Editing a nanobody against a DUF3617 domain-containing protein

The target was the DUF3617 domain-containing protein of Halomonas chromatireducens, possibly one domain of it: MPFRSLLAATVLMLPLTAVAESPNIVPGQWQFTSTTSVEGDMPIPDQTESHQECIVQGDLDDADFQFLEVEEGCELLEHNVSADGVDYKMVCHADGGQADIDGRMDFLGERVEGSVNIQTDSPMGEMTMNTTIEGERLGDC

The starting nanobody, numbered sequentially along its chain, was: EVQLVESGGGVVQPGGSLRLSCVASRIRYNIFFMAWYRQTPGNQRDWLATISSAGVAFYADSVKGRFTVSRDNAKNTVYLQMNSLRPEDTALYYCRDLVFQYWGQGTLVTVSS

Folding the sequences together gives this model.
């Protein structure tokens, strides 16, 4: 799973450049762990995923966190990008329902911390989904 | 109203395989997380598998290694490949959109000789 996809459930590519500051992430061998919990009428067990990947400077140079793909039916309400992190707020609609999405990722050099929260109100009921994301540099590749 | 329609259920022998499909309609394309559940009479629906929009999959211990979930976002379709079926897998199988919480109507799987 690419490092960038940990932050958002959906991405629609919108080109545009700028000279962005490089994210505050040290290249190397990284371990990422995410845990998703769902609160609702038919709960599921917490969903935990871990993986390792080698992040080279080229991956960081190619990452464009100023660009966040937004699905049709969704509207990006806030989007802030800096060398120290990304945060966004988005609202999505399906017939009869609304989901509010709040995401963030902090770039902390040799660690990454983040979360995605989804809150839904629909004819089928209310749901809250929380994903926590932790990344840690283990050393050189 | 969002509609999820399961198909592919049927009768198979123990050890057999089935592939279930779940097609979403009236969702313009924003299915973030989809799940499969199953239900036997008199019991709650049991979670089996979850797949994210990015294709990351999670499984209940009872089906891990035998069931595989996949998705085709261009077709708004999620699949459940069920292998090495056992009589205890007999149930009504449902897909669910975890974000908006819509349920399908279910498709029946019967595993018997």
């Amino acid at each position: 799973m690419p490092f960038r996809s940990l932050l958002a459930a959906t991405v629609l590519m919108l080109p545009l450049t700028a000279v962005a500051e490089s994210p505050n992430i040290v290249p190397g061998q990284w371990q990422f762990t995410s845990t998703t919990s769902v609160e609702g009428d038919m709960p599921i067990p917490d969903q935990t995923e871990s993986h390792q990947e080698c992040i080279v400077q080229g991956d960081l140079d190619d990452a464009d966190f100023q660009f966040l793909e937004v699905e049709e039916g969704c509207e990006l309400l806030e989007h802030n990008v800096s060398a120290d992190g990304v945060d966004y707020k988005m609202v999505c609609h399906a017939d009869g329902g609304q989901a509010d999405i709040d995401g963030r990722m902090d770039f902390l050099g040799e660690r990454v911390e983040g979360s995605v929260n989804i809150q839904t109100d629909s004819p089928m009921g209310e749901m809250t989904m929380n994903t926590t994301i932790e990344g840690e540099r283990l050393g050189d590749c | 109203e969002v509609q999820l329609v399961e198909s592919g259920g049927g009768v198979v022998q123990p050890g057999g395989s089935l592939r279930l499909s779940c097609v979403a309609s009236r969702i313009r394309y924003n299915i973030f997380f989809m799940a499969w559940y199953r239900q036997t009479p008199g019991n709650q629906r049991d979670w089996l598998a979850t797949i994210s929009s990015a294709g990351v999959a999670f499984y209940a211990d009872s089906v891990k290694g035998r069931f595989t979930v996949s998705r085709d976002n261009a077709k708004n379709t999620v699949y459940l490949q069920m292998n090495s079926l056992r009589p205890e897998d007999t149930a009504l199988y449902y897909c669910r959109d975890l974000v908006f919480q819509y349920w399908g109507q279910g498709t029946l799987v019967t595993v018997s000789s």

All structures and binding effects described here were predicted by computation, not measured in a laboratory.

1. The first design carried N30P+F58N. In the starting nanobody, Asn30 of CDR1 had no stable partner, while Phe58 of CDR2 lay against target Gln47, Thr48 and Glu49. By the model, this design was more likely to bind, and it became the reference, the basis for further edits. Pro30 met target Cys74, and Asn58 stayed against target Gln47 while hydrogen-bonding to the Thr48 backbone. Either the added packing or a better polar match to that strand may have helped.

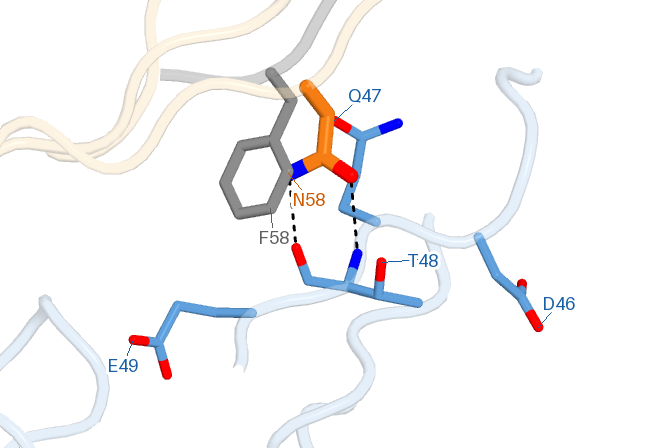
F58N near target Gln47, Thr48 and Glu49, with the old side chain gray, the new one orange and target residues blue. The close-ups each come from a single predicted structure, whose polar contacts are dashed; the description keeps to bonds found in a majority of the models.

2. V56I enlarged a CDR2 valine that touched target Met1 and Glu49. The predicted likelihood of binding was about the same, so the reference stood. Ile56 touched only Glu49, and an extra methylene presumably offered little to that charged neighbor.

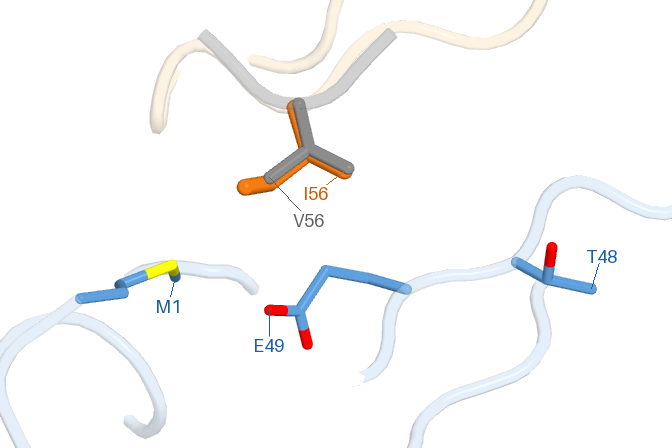
V56I beside target Met1, Thr48 and Glu49.

3. V56N put an amide in place of the same valine, next to target Met1 and Glu49. The model judged this design more likely to bind, and it became the reference. Asn56 touched only Glu49, and binder Tyr102 left target Met124. A polar group may have suited the glutamate better, but isoleucine had the same partner, so the contacts alone did not explain the gain.

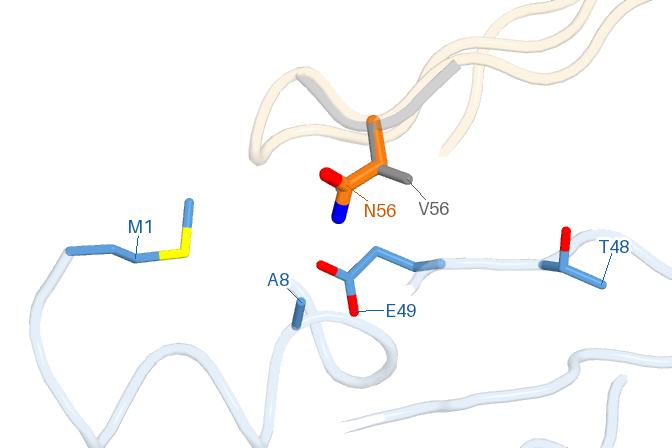
V56N with target Met1, Ala8, Thr48 and Glu49.

4. Y102L replaced a CDR3 tyrosine that only grazed target Ala94 and Asp95. Binding became far less likely in the model, and the edit was dropped. Leu102 found no lasting partner, the nanobody shifted, and its Pro30 left target Cys74. The tyrosine may have mattered more for positioning than its light contacts suggested.

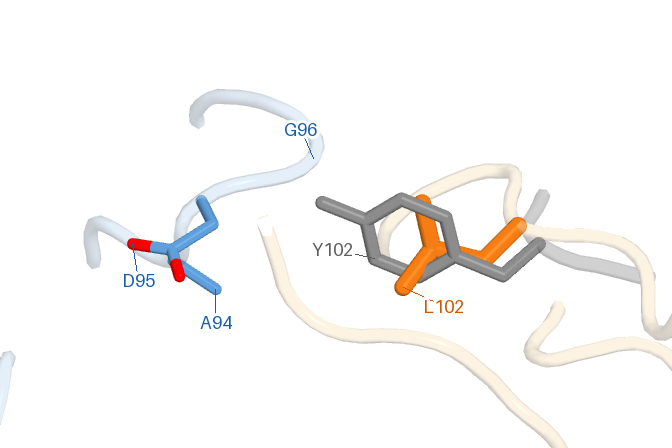
Y102L near target Ala94, Asp95 and Gly96.

5. R28P+A57T changed Arg28 in CDR1, whose backbone hydrogen-bonded to that of target Gly73, and Ala57 in CDR2, which had no regular contact. The design was predicted to be much less likely to bind and was set aside. Pro28 merely brushed target Glu71, Glu72 and Cys74. The Thr57 backbone bonded to target Gln47, but binder Asn58 lost a hydrogen bond to target Thr48. Proline lacks a backbone NH and restricts the chain, which could explain the lost Gly73 pairing, although neither edit was tested alone.

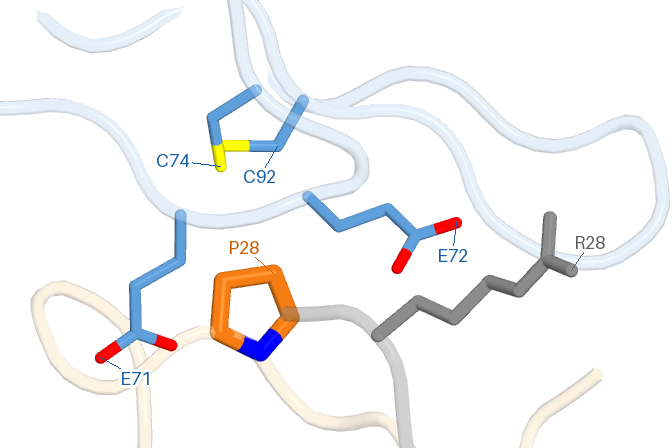
R28P near target Glu71, Glu72, Cys74 and Cys92, with the old binder overlaid on the new pose.

6. Y29L+F32L exchanged two CDR1 rings for leucines: Tyr29 had rested on target Ala94, and Phe32 on target Ile101. By the model, the pair left the design far less likely to bind, and both rings stayed in the reference. Neither leucine held a contact, and the nanobody moved on the target. Hydrophobicity without a ring's reach and shape was apparently insufficient at one or both positions.

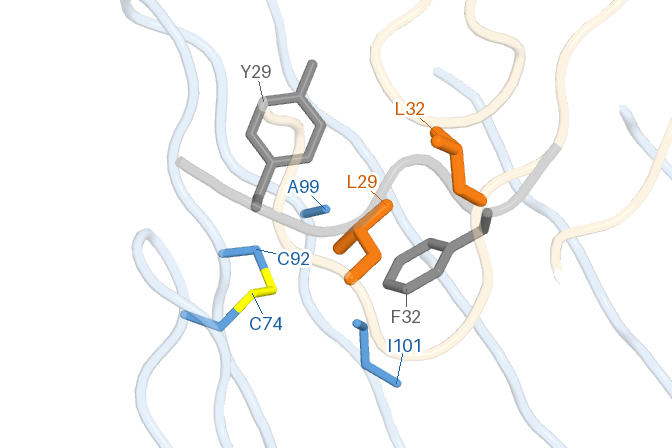
Y29L+F32L near target Cys74, Cys92, Ala99 and Ile101, with the old binder overlaid on the new pose.

7. R28N+R96E replaced two arginines. Arg28 had its backbone bond with target Gly73, and Arg96 in CDR3 formed a salt bridge with target Asp41. The model rated this design more likely to bind, and both edits entered the reference. Asn28 kept the backbone bond and added contact with target Glu72, whereas Glu96 placed a negative charge close to Asp41, normally a penalty. Elsewhere, binder Tyr37 and Leu98 settled against target Ile44, and binder Gln101 bonded to the Asp41 backbone. These gains may have outweighed the repulsion, but the share of each edit remained unknown.

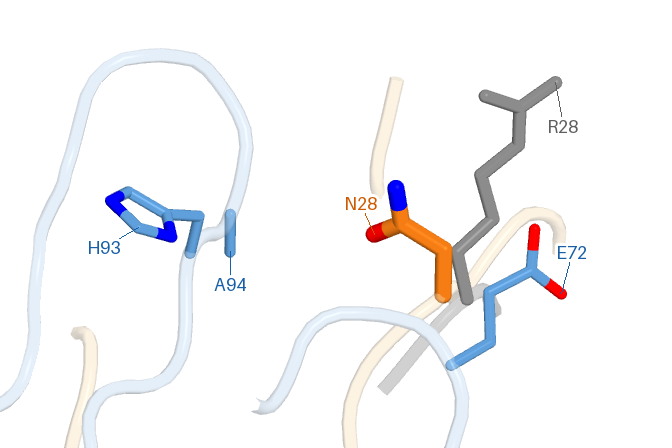
R28N beside target Glu72, His93 and Ala94.

8. F32A+L98D altered Phe32, now among target Val11, Cys92 and Ile101, and CDR3 Leu98, which lay on target Ile44. Binding was computed to be far less likely, and neither edit was kept. The model could not place the nanobody reliably, so no new contacts could be read. Removing a ring from one nonpolar patch and bringing a charge to another were both plausible costs.

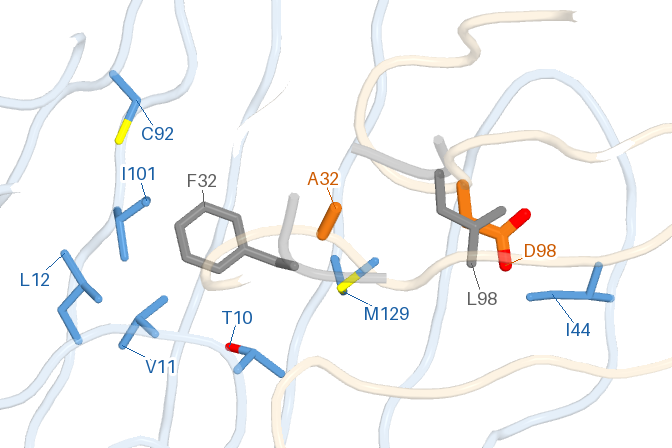
F32A+L98D overlaid on the earlier pose, near target Val11, Ile44, Cys92 and Ile101.

9. Y102S shortened Tyr102, which in this reference hydrogen-bonded to the backbone of target Ala94 and leaned on target Met124. The design was less likely to bind, by the model, and tyrosine was retained. Ser102 had no consistent contact, and binder Leu98 left target Ile44. Serine offered a hydroxyl but was probably too short to deliver it to the same place.

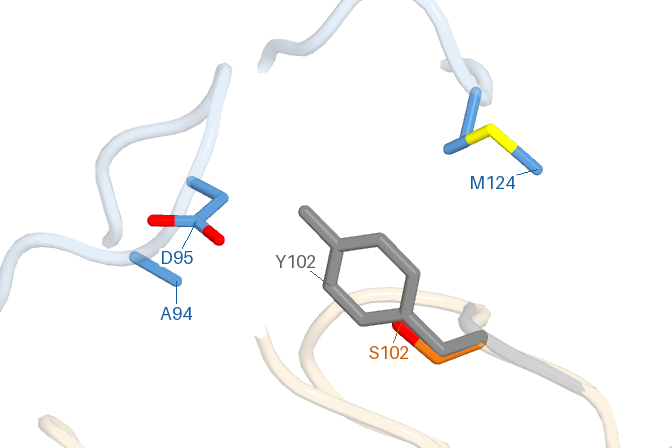
Y102S with target Ala94, Asp95 and Met124.

10. Y102E placed an acid where that tyrosine met target Ala94 and Met124. The model found the design far less likely to bind, leaving the reference unchanged. Glu102 only skimmed target Asp95, and binder Asn58 lost its hydrogen bonds to target Thr48. Repulsion from Asp95 may have compounded the loss of the ring.

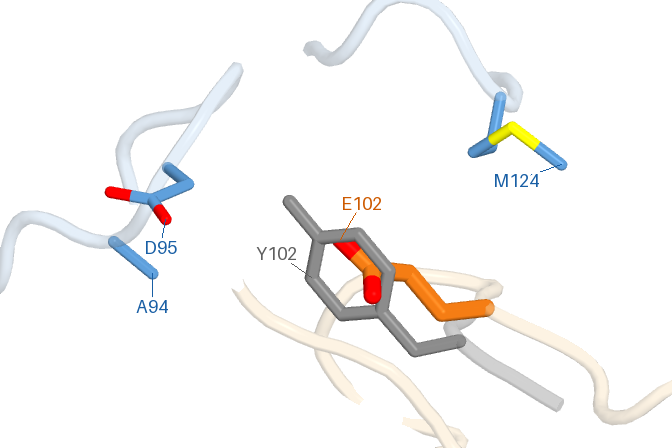
Y102E with target Ala94, Asp95 and Met124.

11. F100I+Y102Q changed two CDR3 aromatics. Phe100 lay against target Cys92, His93, Ala94, Gly97, Gln98, Ala99 and Thr120, while Tyr102 spanned target Ala94 and Met124. This design was far less likely to bind in the prediction and was discarded. No dependable binding geometry emerged. Isoleucine may have covered the broad Phe100 site poorly, but the earlier edits at 102 suggested that losing the tyrosine could have sufficed.

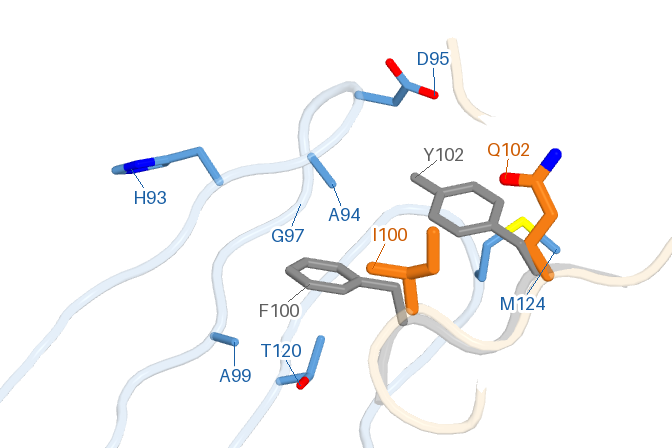
F100I+Y102Q overlaid on the earlier pose, near target His93, Ala94, Ala99, Thr120 and Met124.

12. F32T substituted a small polar residue for the ring touching target Val11, Cys92 and Ile101. By the model, binding was much less likely, so Phe32 stayed. Thr32 made no persistent contact, the nanobody shifted, and its Tyr29 and Pro30 left target Ala94 and Cys74, respectively. This single edit suggested that Phe32 anchored the surrounding loop.

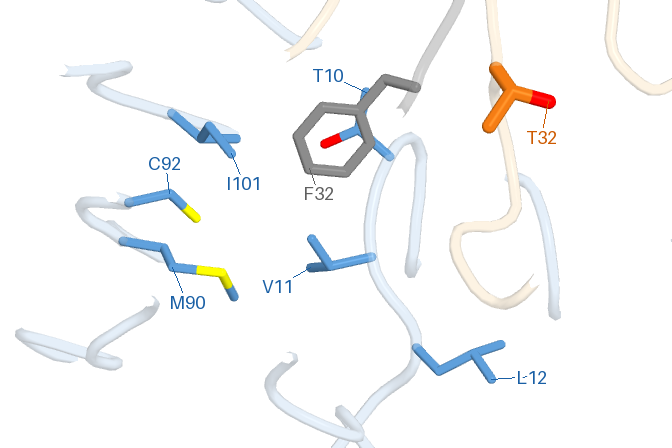
F32T among target Val11, Met90, Cys92 and Ile101.

13. Y29K replaced Tyr29, which rested on target Ala94 and shared a backbone hydrogen bond with target Glu72. The design came out of the model far less likely to bind and was not adopted. The nanobody changed position, with Lys29 scarcely reaching target Glu71. A positive charge near these glutamates apparently could not make up for the ring's packing.

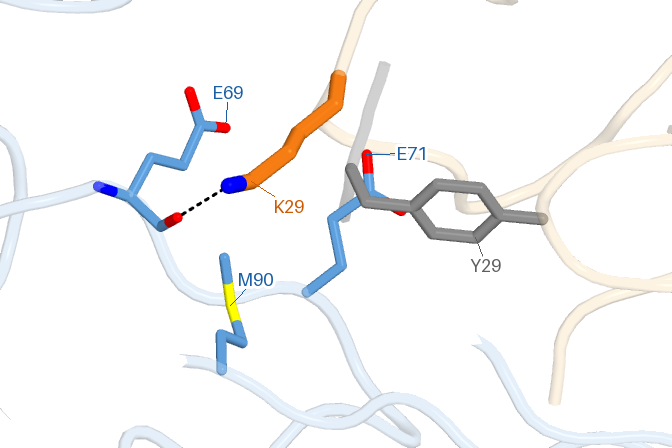
Y29K near target Glu69, Glu71 and Met90, with the old binder overlaid on the new pose.

14. N28P+F100W changed Asn28, the partner of target Glu72 and Gly73, and Phe100, seated against target Thr120 and the stretch from Cys92 to Ala99. The model made binding far less likely, and the reference was kept. Trp100 retained all of phenylalanine's partners, but Pro28 lost the Gly73 bond, and binder Tyr102 traded its bond to the target Ala94 backbone for one to Asp95. The same Gly73 loss in design 5 made proline the likelier cause, though a cost from the larger ring could not be excluded.

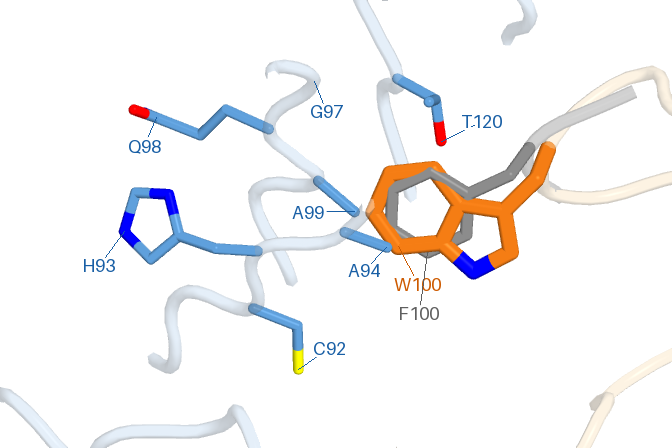
F100W against target Cys92, His93, Ala94, Ala99 and Thr120.

15. F32R put a long cation in place of the ring among target Val11, Cys92 and Ile101. The design was predicted to be far less likely to bind and was rejected. Arg32 formed a salt bridge with target Glu71 instead of filling that patch, while binder Pro30 left target Cys74 and binder Asn58 lost its bonds to target Thr48. The ion pair seemingly did not repay the lost nonpolar packing.

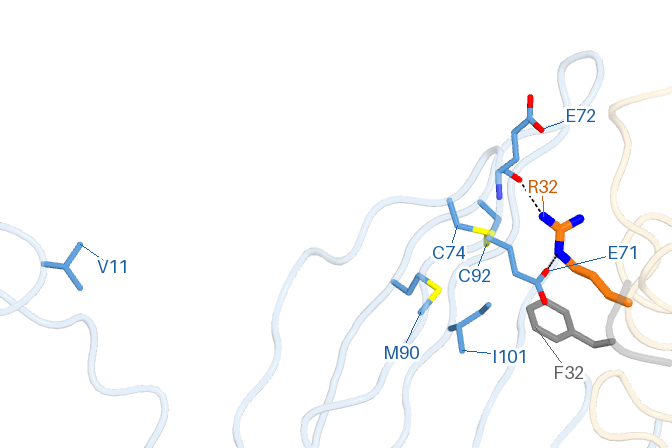
F32R with target Val11, Glu71, Cys74, Cys92 and Ile101.

The best design overall was design 7, carrying R28N+N30P+V56N+F58N+R96E. By the model, it was far more likely to bind than the starting nanobody, and its interface was predicted with confidence. Its sequence was: EVQLVESGGGVVQPGGSLRLSCVASRINYPIFFMAWYRQTPGNQRDWLATISSAGNANYADSVKGRFTVSRDNAKNTVYLQMNSLRPEDTALYYCEDLVFQYWGQGTLVTVSS

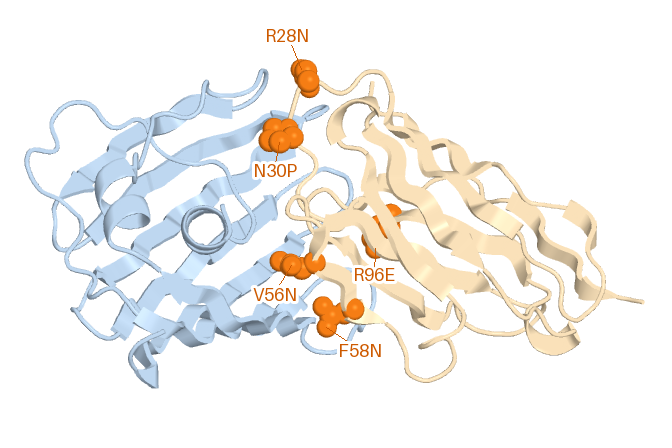
The whole final complex, with the target pale blue, the binder pale orange and side chains that differ from the start as orange spheres.

The predictions favored a binder with aromatic anchors in CDR1 and CDR3. Single edits supported Phe32 on the target's nonpolar Val11, Cys92 and Ile101 patch, Tyr29 on target Ala94, and Tyr102 between the target's Ala94 backbone and Met124. Binder Phe100 packed broadly, and binder Tyr37, Trp47 and Leu98 covered target Ile44, although none of these was tested alone. In CDR2, the favored residues were small amides: Asn56 beside target Glu49 and Asn58 bonded to target Thr48. Asn58 was supported only together with Pro30, and Asn28 only together with Glu96.

The predictions argued against small, aliphatic or charged replacements for the binder's rings at 29, 32 and 102, even when a salt bridge resulted. They also suggested avoiding proline at 28, where the favored backbone paired with target Gly73.